Client: The target is the Pvc16 N-terminal domain-containing protein from Paenibacillaceae, and the binder is a nanobody, each chain numbered sequentially.
Target sequence: MADYSIVTDIGLSLVKVLREELVPELIAHADGVGLAHPGDKGDMNLSLYLYEIKENTDFRSSDLIDQGDKMRYPSIALDLSYLITAHSASDVLTRAIDEQRIMGKMMQVLHDHNILRGEDLVGSLAGTNGAYRIVKEEIPLETAISLFPNLPYKLSLSYKLGPVYLDSTRTKSVSRVRERHLKVEQS
Starting nanobody sequence: QVQLVESGGGLVQAGGSLRLSCVVSGSAFSSYTLGWYRQAPGKQRELVAAIKRRGSTYYVDSVKGRFTISKDNAKKTVYLQMNSLKPEDTADYFCNLRDYLSRDFTVWGQGTQVTVSS

Predicted complex (target, then binder):
């Protein structure tokens, strides 16, 4: 059962794809790509920061989901927004070049492979038929700057992934067959 | 366990060609990035070429246009076609397999020697 871990597993799936395409050519080690705020990146060369989760109301449903002897309450459809930032430990003469190369390749990868599915997916998503579209998202510069409180702003790009369905754990027991007989007998 | 077996190395004259093969057993071959590295005596092991799970390729500058990496998922084999060989290509060649979910998981083959005579 995919549970609350789906939010983490989407992020890890995105990290996997970026590691595969950037390591070792532009980023020396897989740990150089990870989920982190850009100000808490450690030794990372690419940080992916989940900064916003919104419900996607276009996919909202109030219908209970039939599971045989019980009904499940509807899932929440979510859109996940990531702020992606490159980092280099090189000297000042090459740092910006390294970061721009990494950001350029990252954009190319996500443009060319704009759906996470199949073997891209990890954890609770592995082996599922889920498909999660990656869309480059325009955010106001003021919003991007605000995600760097007390830190120098660095070029960052926003990507939205979704819809992601978070399942409810609530169910309702039902009795199906015997209720139908009673309805027929009344008029 | 995952095992990698290289073949196809040998002695070749400058300007010649060789095709290296690496057969992978004990794994879901299609799920990995596959690469060829080389190590000359007294040198560090260097990446020569890689082919990613999704099919994209990388080559070190010194071999671009001369070497081609490819794979056959059905045979679980990765190839390195080496054309226009030069004496500086002389090295032990190693294939490797990487899984980026598990933090730099890497499996190496035993290597195959390539010697290019002038």
């Amino acid at each position: 059962m995919a549970d609350y871990s789906i939010v983490t597993d989407i992020g890890l799936s995105l990290v996997k794809v970026l590691r595969e395409e950037l390591v070792p050519e532009l980023i020396a080690h897989a740990d150089g790509v990870g989920l982190a705020h850009p100000g808490d990146k450690g030794d990372m060369n690419l940080s992916l920061y989940l900064y916003e989760i919104k419900e996607n109301t276009d996919f909202r449903s109030s219908d209970l989901i039939d599971q045989g002897d019980k009904m499940r309450y509807p899932s929440i459809a979510l859109d996940l927004s990531y702020l992606i930032t490159a980092h280099s430990a090189s000297d000042v003469l090459t740092r910006a070049i390294d970061e721009q190369r990494i950001m350029g390749k990252m954009m190319q990868v996500l443009h060319d492979h704009n759906i996470l599915r199949g073997e891209d997916l990890v954890g609770s998503l592995a082996g599922t038929n889920g498909a999660y579209r990656i869309v480059k998202e325009e955010i106001p510069l003021e919003t991007a700057i605000s995600l760097f409180p007390n830190l120098p702003y660095k070029l960052s790009l926003s990507y939205k992934l979704g819809p992601v369905y978070l399942d409810s754990t609530r169910t309702k027991s039902v009795s199906r067959v015997r209720e139908r007989h009673l309805k027929v007998e009344q008029s | 366990q995952v095992q990698l077996v290289e073949s196809g190395g040998g002695l070749v004259q400058a300007g010649g060609s060789l095709r290296l093969s690496c057969v992978v057993s004990g794994s879901a071959f299609s799920s990995y990035t596959l690469g060829w590295y080389r190590q000359a005596p007294g040198k560090q092991r260097e990446l020569v070429a890689a082919i990613k799970r999704r099919g994209s390729t990388y080559y070190v500058d010194s071999v671009k246009g001369r070497f081609t990496i490819s794979k056959d998922n059905a045979k679980k084999t990765v190839y390195l076609q080496m054309n226009s060989l030069k004496p500086e290509d002389t090295a032990d060649y190693f294939c490797n397999l990487r899984d980026y979910l598990s933090r730099d998981f890497t499996v190496w083959g035993q290597g195959t020697q390539v010697t290019v005579s002038s």
Nothing here was measured: the structures, like every effect on binding, are a model's predictions.

Client: A28, in the binder's CDR1, and T106, in its CDR3, have no steady contact with the target. May I ask you to tell me whether the A28→I + T106→D variant binds the target less or more avidly than the starting design?

Consultant: Equally avidly, by prediction, so the starting design remains the running best. Neither I28 nor D106 picks up a steady contact. With nothing touching the target before or after, the interface probably had little reason to change.

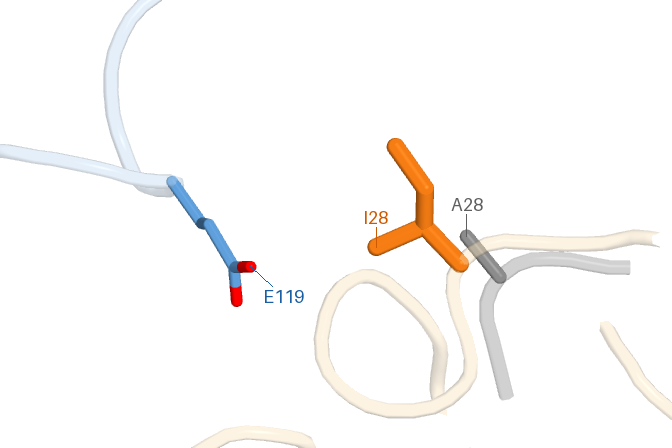
Close-up of the A28→I substitution, with the old side chain in gray, the new one in orange and the target's E119 in blue. Here and below, any dashes link polar atoms that lie close in one sampled model; the description keeps to bonds found in a majority of the models.

Client: R53, in CDR2, forms salt bridges with the target's E20 and D120 and packs against its E119, though it also lies near the like-charged K16. Is complex formation with the target favoured or disfavoured by R53→S?

Consultant: Disfavoured, the model predicts, and the running best stands. The variant's pose is too uncertain to say what S53 touches. The likely reason is charge: serine is short and neutral, so it cannot replace arginine's salt bridges to the two acids.

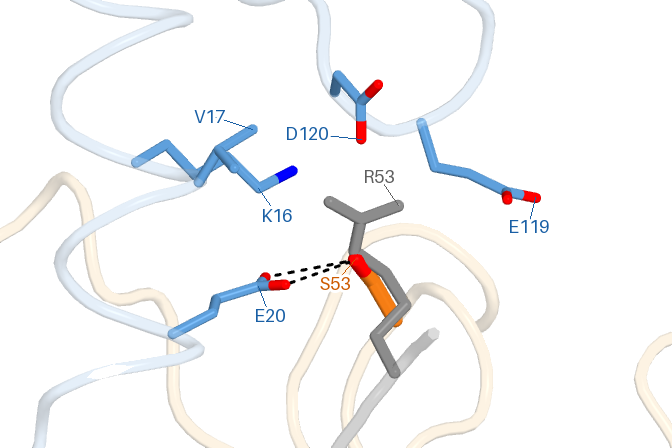
Close-up of R53→S beside the target's K16, V17, E20, E119 and D120.

Client: Take R53→S again, now joined by a change at Y58, a CDR2 residue that packs on the target's E25. Does R53→S + Y58→W make this binder a better binder?

Consultant: No, a worse one, as predicted, and it is not carried forward. Neither new residue can be placed reliably. Tryptophan's larger aromatic surface apparently does not make up for the missing arginine charge, but its own effect is not isolated.

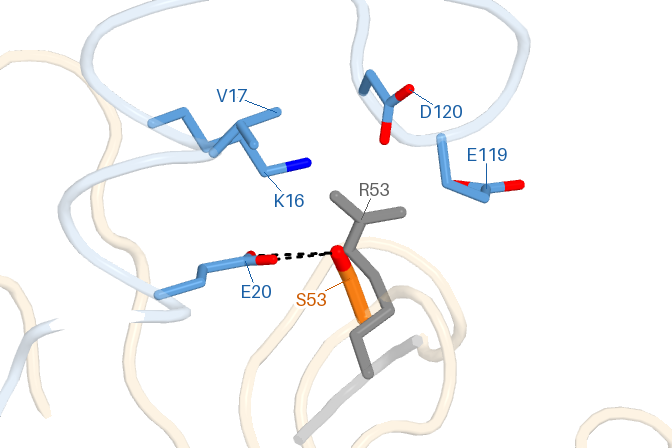
Close-up of R53→S, from the variant that also carries Y58→W, beside the target's K16, V17, E20, E119 and D120.

Client: S30, in CDR1, hydrogen-bonds to the target's E119. In CDR3, Y100 packs on the target's R19, E20 and V23, bonds to R19 through its own backbone, and reaches V23's backbone with its side chain. D104 packs on the target's H29 and hydrogen-bonds to A30's backbone. Does the S30→Y + Y100→W + D104→H variant bind less or more avidly than the running best?

Consultant: Equally avidly, by prediction, so the running best is unchanged. W100 keeps the packing and the backbone bond to R19 and adds A30, but loses the bond to V23. Y30 only grazes E119, and H104 has no steady contact. Elsewhere, the binder's R53 gains a bond to E119's backbone, Y58 reaches P24 and L101 reaches K16, while K52 stops packing on E21. These gains and losses may roughly cancel.

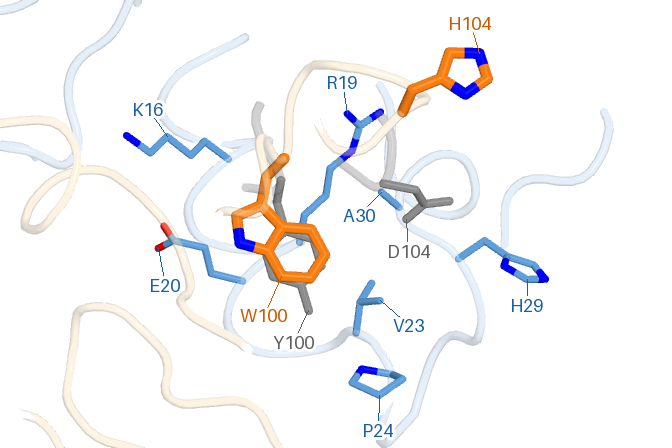
Close-up of Y100→W and D104→H beside the target's K16, R19, E20, V23, P24, H29 and A30.

Client: In CDR1, S31 hydrogen-bonds to the target's E119 and T33 just brushes E20; R53 has the salt bridges already described. Is complex formation favoured or disfavoured by S31→G + T33→G + R53→F?

Consultant: Disfavoured, according to the model, and the running best is kept. No dependable pose shows what the new residues touch. Phenylalanine is neutral, so it cannot preserve R53's salt bridges, which probably contributes; the share owed to the two glycines is unknown.

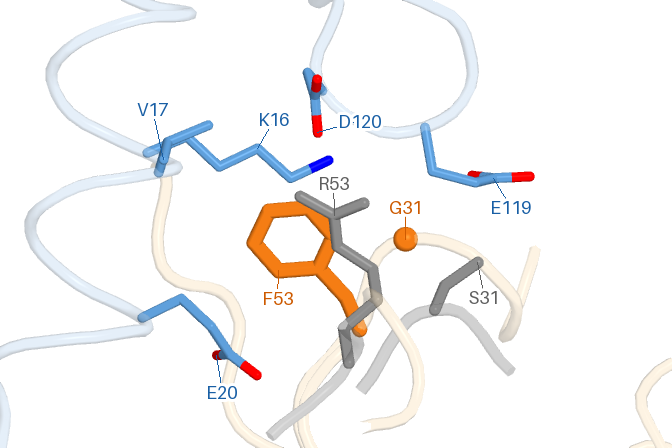
Close-up of S31→G and R53→F beside the target's K16, V17, E20, E119 and D120.

Client: L101, in CDR3, packs on the target's V122. Suppose it changes together with R53 and Y58, whose contacts we have covered. Does R53→L + Y58→M + L101→F make a better binder?

Consultant: No, a far worse one is predicted, and none of the three is kept. The modelled placement is again unreliable. Leucine, too, lacks the charge that R53 offers the target's acids, a plausible part of the loss, but the three effects cannot be separated.

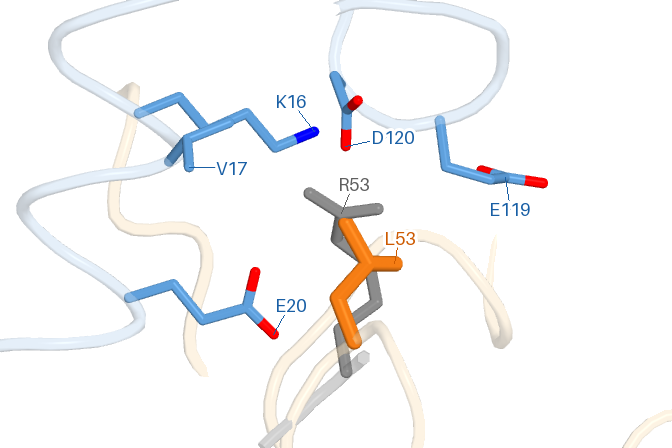
Close-up of R53→L beside the target's K16, V17, E20, E119 and D120.

Client: K52, in CDR2, uses its side chain to hydrogen-bond to the backbone of the target's E20 and V23; it also packs on E21 and forms a salt bridge with E25. Does the K52→H + R53→K variant bind less or more avidly than the running best?

Consultant: Far less avidly, by prediction, so the running best stays. The new contacts cannot be read with confidence. Lysine keeps a positive charge at 53, so lost charge there is not the explanation. Histidine, shorter and mostly neutral, may serve E25 poorly at 52, but the pair does not show which change matters more.

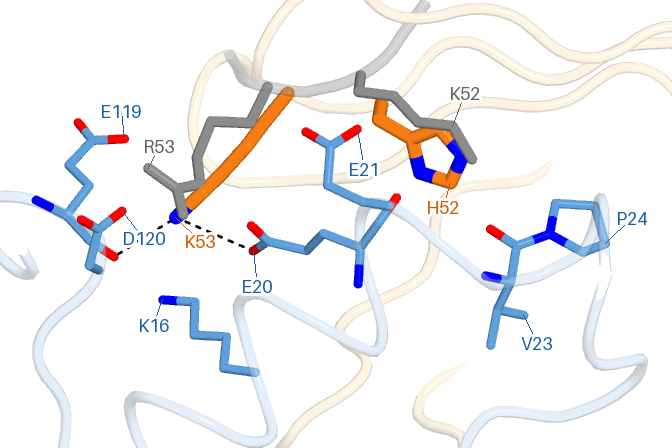
Close-up of K52→H and R53→K beside the target's K16, E20, E21, V23, P24, E119 and D120.

Client: R54, in CDR2, forms a salt bridge with the target's D120, hydrogen-bonds to H113 and to I115's backbone, and packs on V17 and H113. Y100 has the contacts described earlier. Is complex formation favoured or disfavoured by R54→G + Y100→F?

Consultant: Disfavoured, the model expects, and neither substitution is retained. The pose is not clear enough to list new contacts. Glycine has no side chain with which to make R54's contacts, a likely contributor; how much Y100→F adds is unresolved.

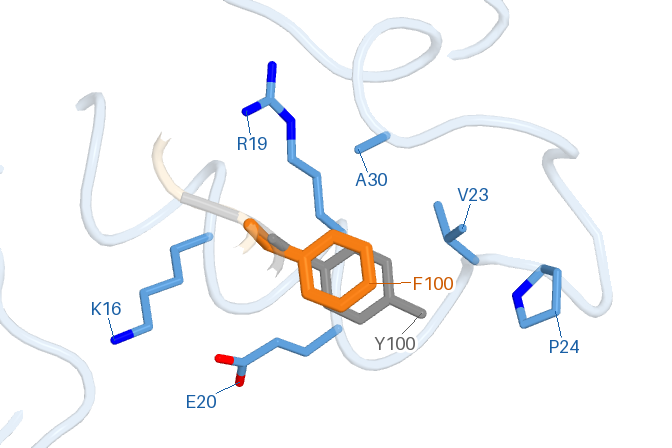
Close-up of Y100→F beside the target's K16, R19, E20, V23, P24 and A30.

Client: Now three residues we have met, R53 in CDR2 with Y100 and D104 in CDR3. Does R53→H + Y100→H + D104→T make this binder a better binder?

Consultant: No, a far worse one, as predicted, and the running best holds. The model gives no trustworthy position for the new side chains. Histidine is mostly neutral, so it probably pairs less well than arginine with E20 and D120, though the other two changes may matter as much.

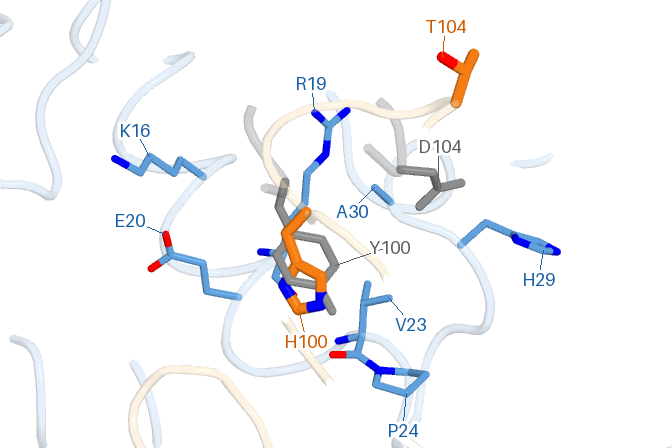
Close-up of Y100→H and D104→T beside the target's K16, R19, E20, V23, P24, H29 and A30.

Client: In CDR3, L101 packs on the target's V122, and R103 forms a salt bridge with its D31. Does the L101→Y + R103→L variant bind less or more avidly than the running best?

Consultant: Far more avidly, by prediction, so both substitutions are carried forward. Y101 packs on L12, K16 and V122, and L103 on R19, A30 and D31. The wider packing seems to outweigh the lost salt bridge, although the credit cannot be divided between the two.

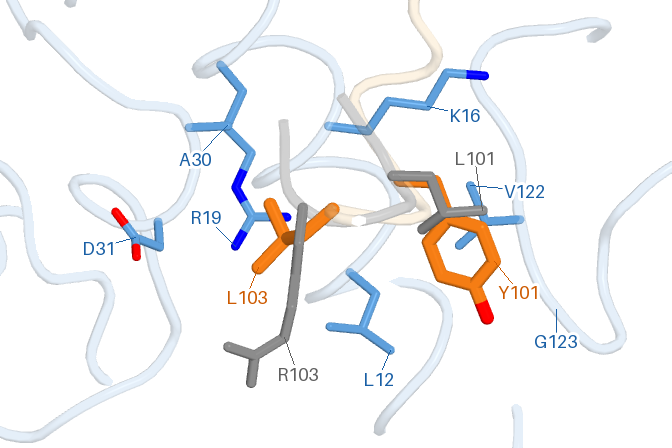
Close-up of L101→Y and R103→L beside the target's L12, K16, R19, A30, D31, V122 and G123.

Client: With Y101 and L103 in place, CDR1's S31 merely skims the target's K16, E20 and E119. Is complex formation favoured or disfavoured by S31→L?

Consultant: Favoured, the model predicts, by a clear margin, and L31 joins the running best. It now packs on E119. Leucine's larger side chain probably offers more surface to the carbon part of that glutamate, and as the only change, it earns the predicted gain itself.

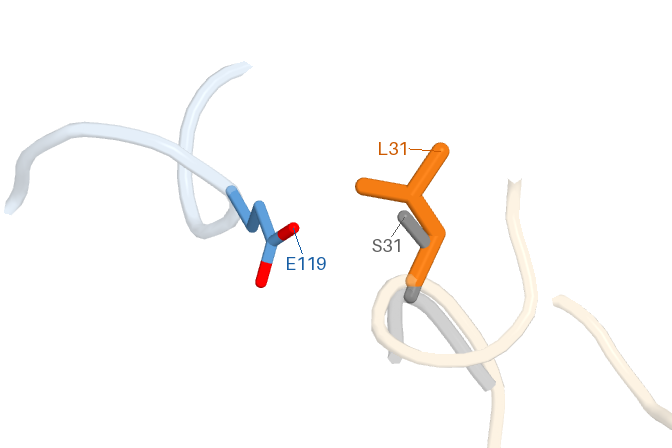
Close-up of S31→L beside the target's E119.

Client: A28 still has no steady contact, Y101 packs on the target's L12, K16 and V122, and L103 on R19, A30 and D31. Does A28→V + Y101→L + L103→P make a better binder?

Consultant: No, a far worse one is predicted, and the running best is untouched. L101 keeps V122 and gains a backbone bond to R19, but loses L12 and K16. P103 has no steady contact, nor does V28. Elsewhere, the binder's D99 forms a salt bridge with K16 while lying near like-charged E20, S102 bonds to R19, and R53 stops packing on E20. The lost packing probably outweighs the polar gains.

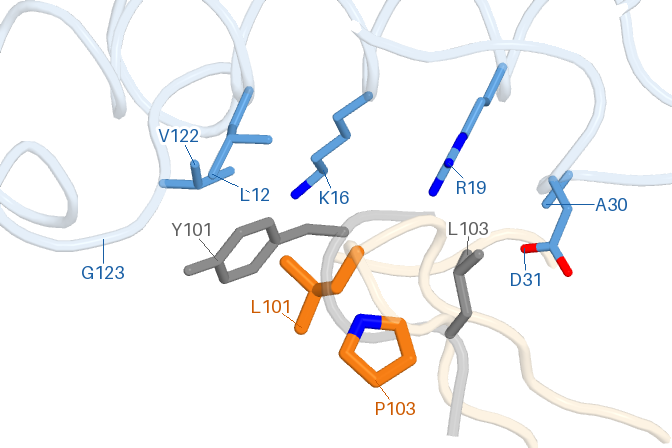
Close-up of Y101→L and L103→P beside the target's L12, K16, R19, A30, D31, V122 and G123.

Client: K52 still bonds to the backbone of the target's E20 and V23 and packs on E21, while Y101 packs as before. Does the K52→V + Y101→D variant bind less or more avidly than the running best?

Consultant: Far less avidly, by prediction; neither is adopted. V52 only packs on E20, D101 keeps K16 and V122 but not L12, and the binder's R54 loses its bond to H113. Valine's side chain cannot hydrogen-bond, a likely part of the loss, but the two effects remain mixed.

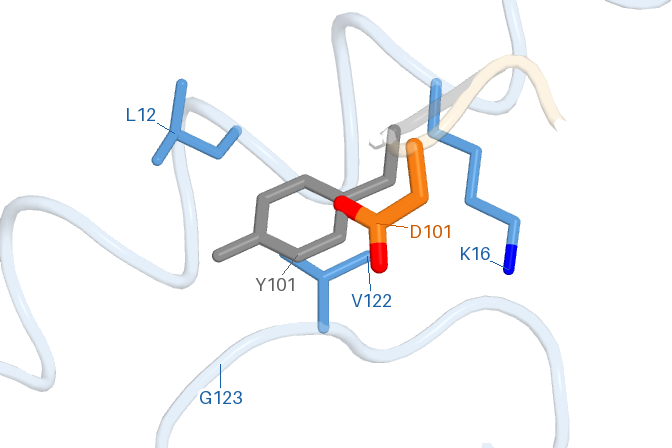
Close-up of Y101→D beside the target's L12, K16, V122 and G123.

Client: R54 pairs with the target's D120 and bonds to and packs on H113. Y100 packs on R19, E20, V23 and A30, with its backbone bond to R19, and L103 packs on R19, A30 and D31. Is complex formation favoured or disfavoured by R54→G + Y100→V + L103→F?

Consultant: Strongly disfavoured, in the model's estimate, so all three are dropped. The new contacts are too poorly defined to describe. Losing R54's charge opposite D120 is one probable cause; the rest cannot be assigned.

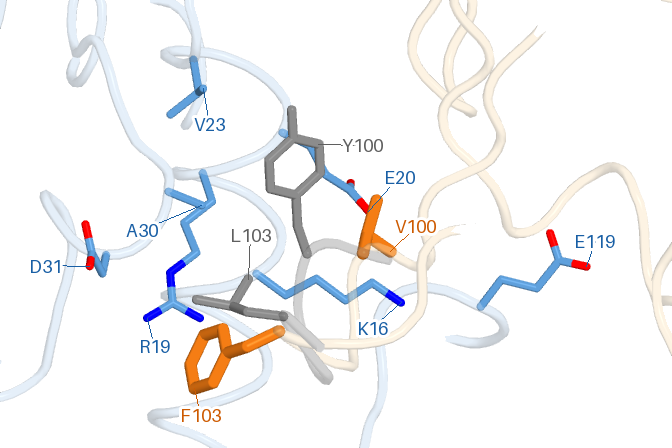
Close-up of Y100→V and L103→F, laid onto the earlier design's pose, beside the target's K16, R19, E20, V23, A30, D31 and E119.

Client: R98 and S102, both in CDR3, have no steady target contact, whereas Y100 has those just described. Does R98→K + Y100→M + S102→N make this binder a better binder?

Consultant: Yes, a plainly better one is predicted, and all three are carried forward. M100 keeps its backbone bond to R19 and its packing on R19 and E20, but gives up V23 and A30. K98 and N102 still lack steady contact. The contacts do not explain the gain, and no single substitution can claim it.

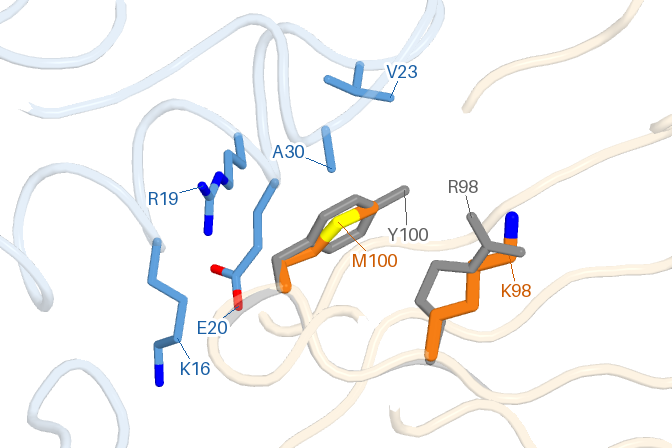
Close-up of R98→K and Y100→M beside the target's K16, R19, E20, V23 and A30.

Client: L103 packs on the target's R19, A30 and D31. Does the L103→P variant, with nothing else changed, bind less or more avidly than the running best?

Consultant: Less avidly, by prediction, so L103 stays. P103 packs only on A30. Proline's smaller side chain probably covers less of the target, and here the loss belongs to this substitution alone.

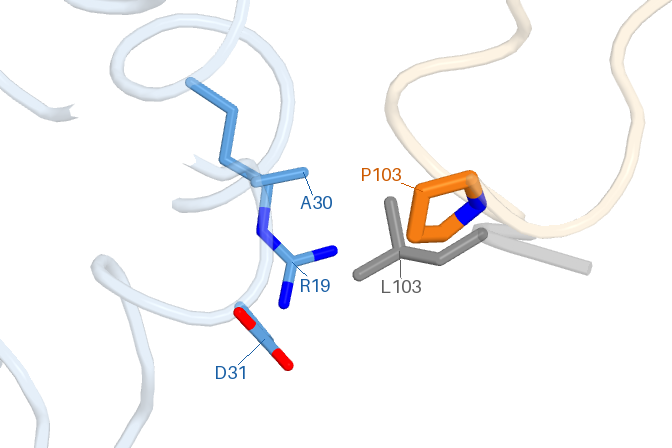
Close-up of L103→P beside the target's R19, A30 and D31.

Client: Which design is the overall best, and what does it carry?

Consultant: The running best that L103→P failed to improve on, predicted to bind far more strongly than the starting design. It carries S31→L, R98→K, Y100→M, L101→Y, S102→N and R103→L.
Final nanobody sequence: QVQLVESGGGLVQAGGSLRLSCVVSGSAFSLYTLGWYRQAPGKQRELVAAIKRRGSTYYVDSVKGRFTISKDNAKKTVYLQMNSLKPEDTADYFCNLKDMYNLDFTVWGQGTQVTVSS

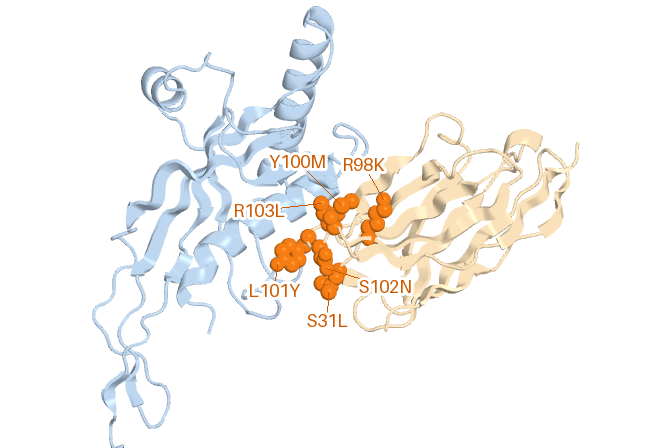
The whole final complex, with the target in pale blue, the binder in pale orange and the side chains that differ from the start as orange spheres.

Client: What, then, does this target want from a binder?

Consultant: The predictions favor positive charge in CDR2 facing the target's acids. Keep arginine at 53, opposite E20 and D120: serine alone is predicted to weaken binding, and every other replacement came in a losing combination, even lysine. Keep R54 for D120 and H113, and K52 for E25 and the backbone of E20 and V23, though their replacements were never tried alone.

In CDR3, they favor packing. Tyrosine at 101 suits L12, K16 and V122; phenylalanine, leucine and aspartate there all came in losing combinations. Leucine at 103 suits R19, A30 and D31, and proline is best avoided. Position 100 is less settled: methionine came with a gain and tryptophan with no change, while phenylalanine, histidine and valine came with losses, always alongside other substitutions. In CDR1, leucine at 31 is favored for packing on E119.

Above all, avoid trading the CDR2 charges for neutral side chains, or the packing at 101 and 103 for smaller ones.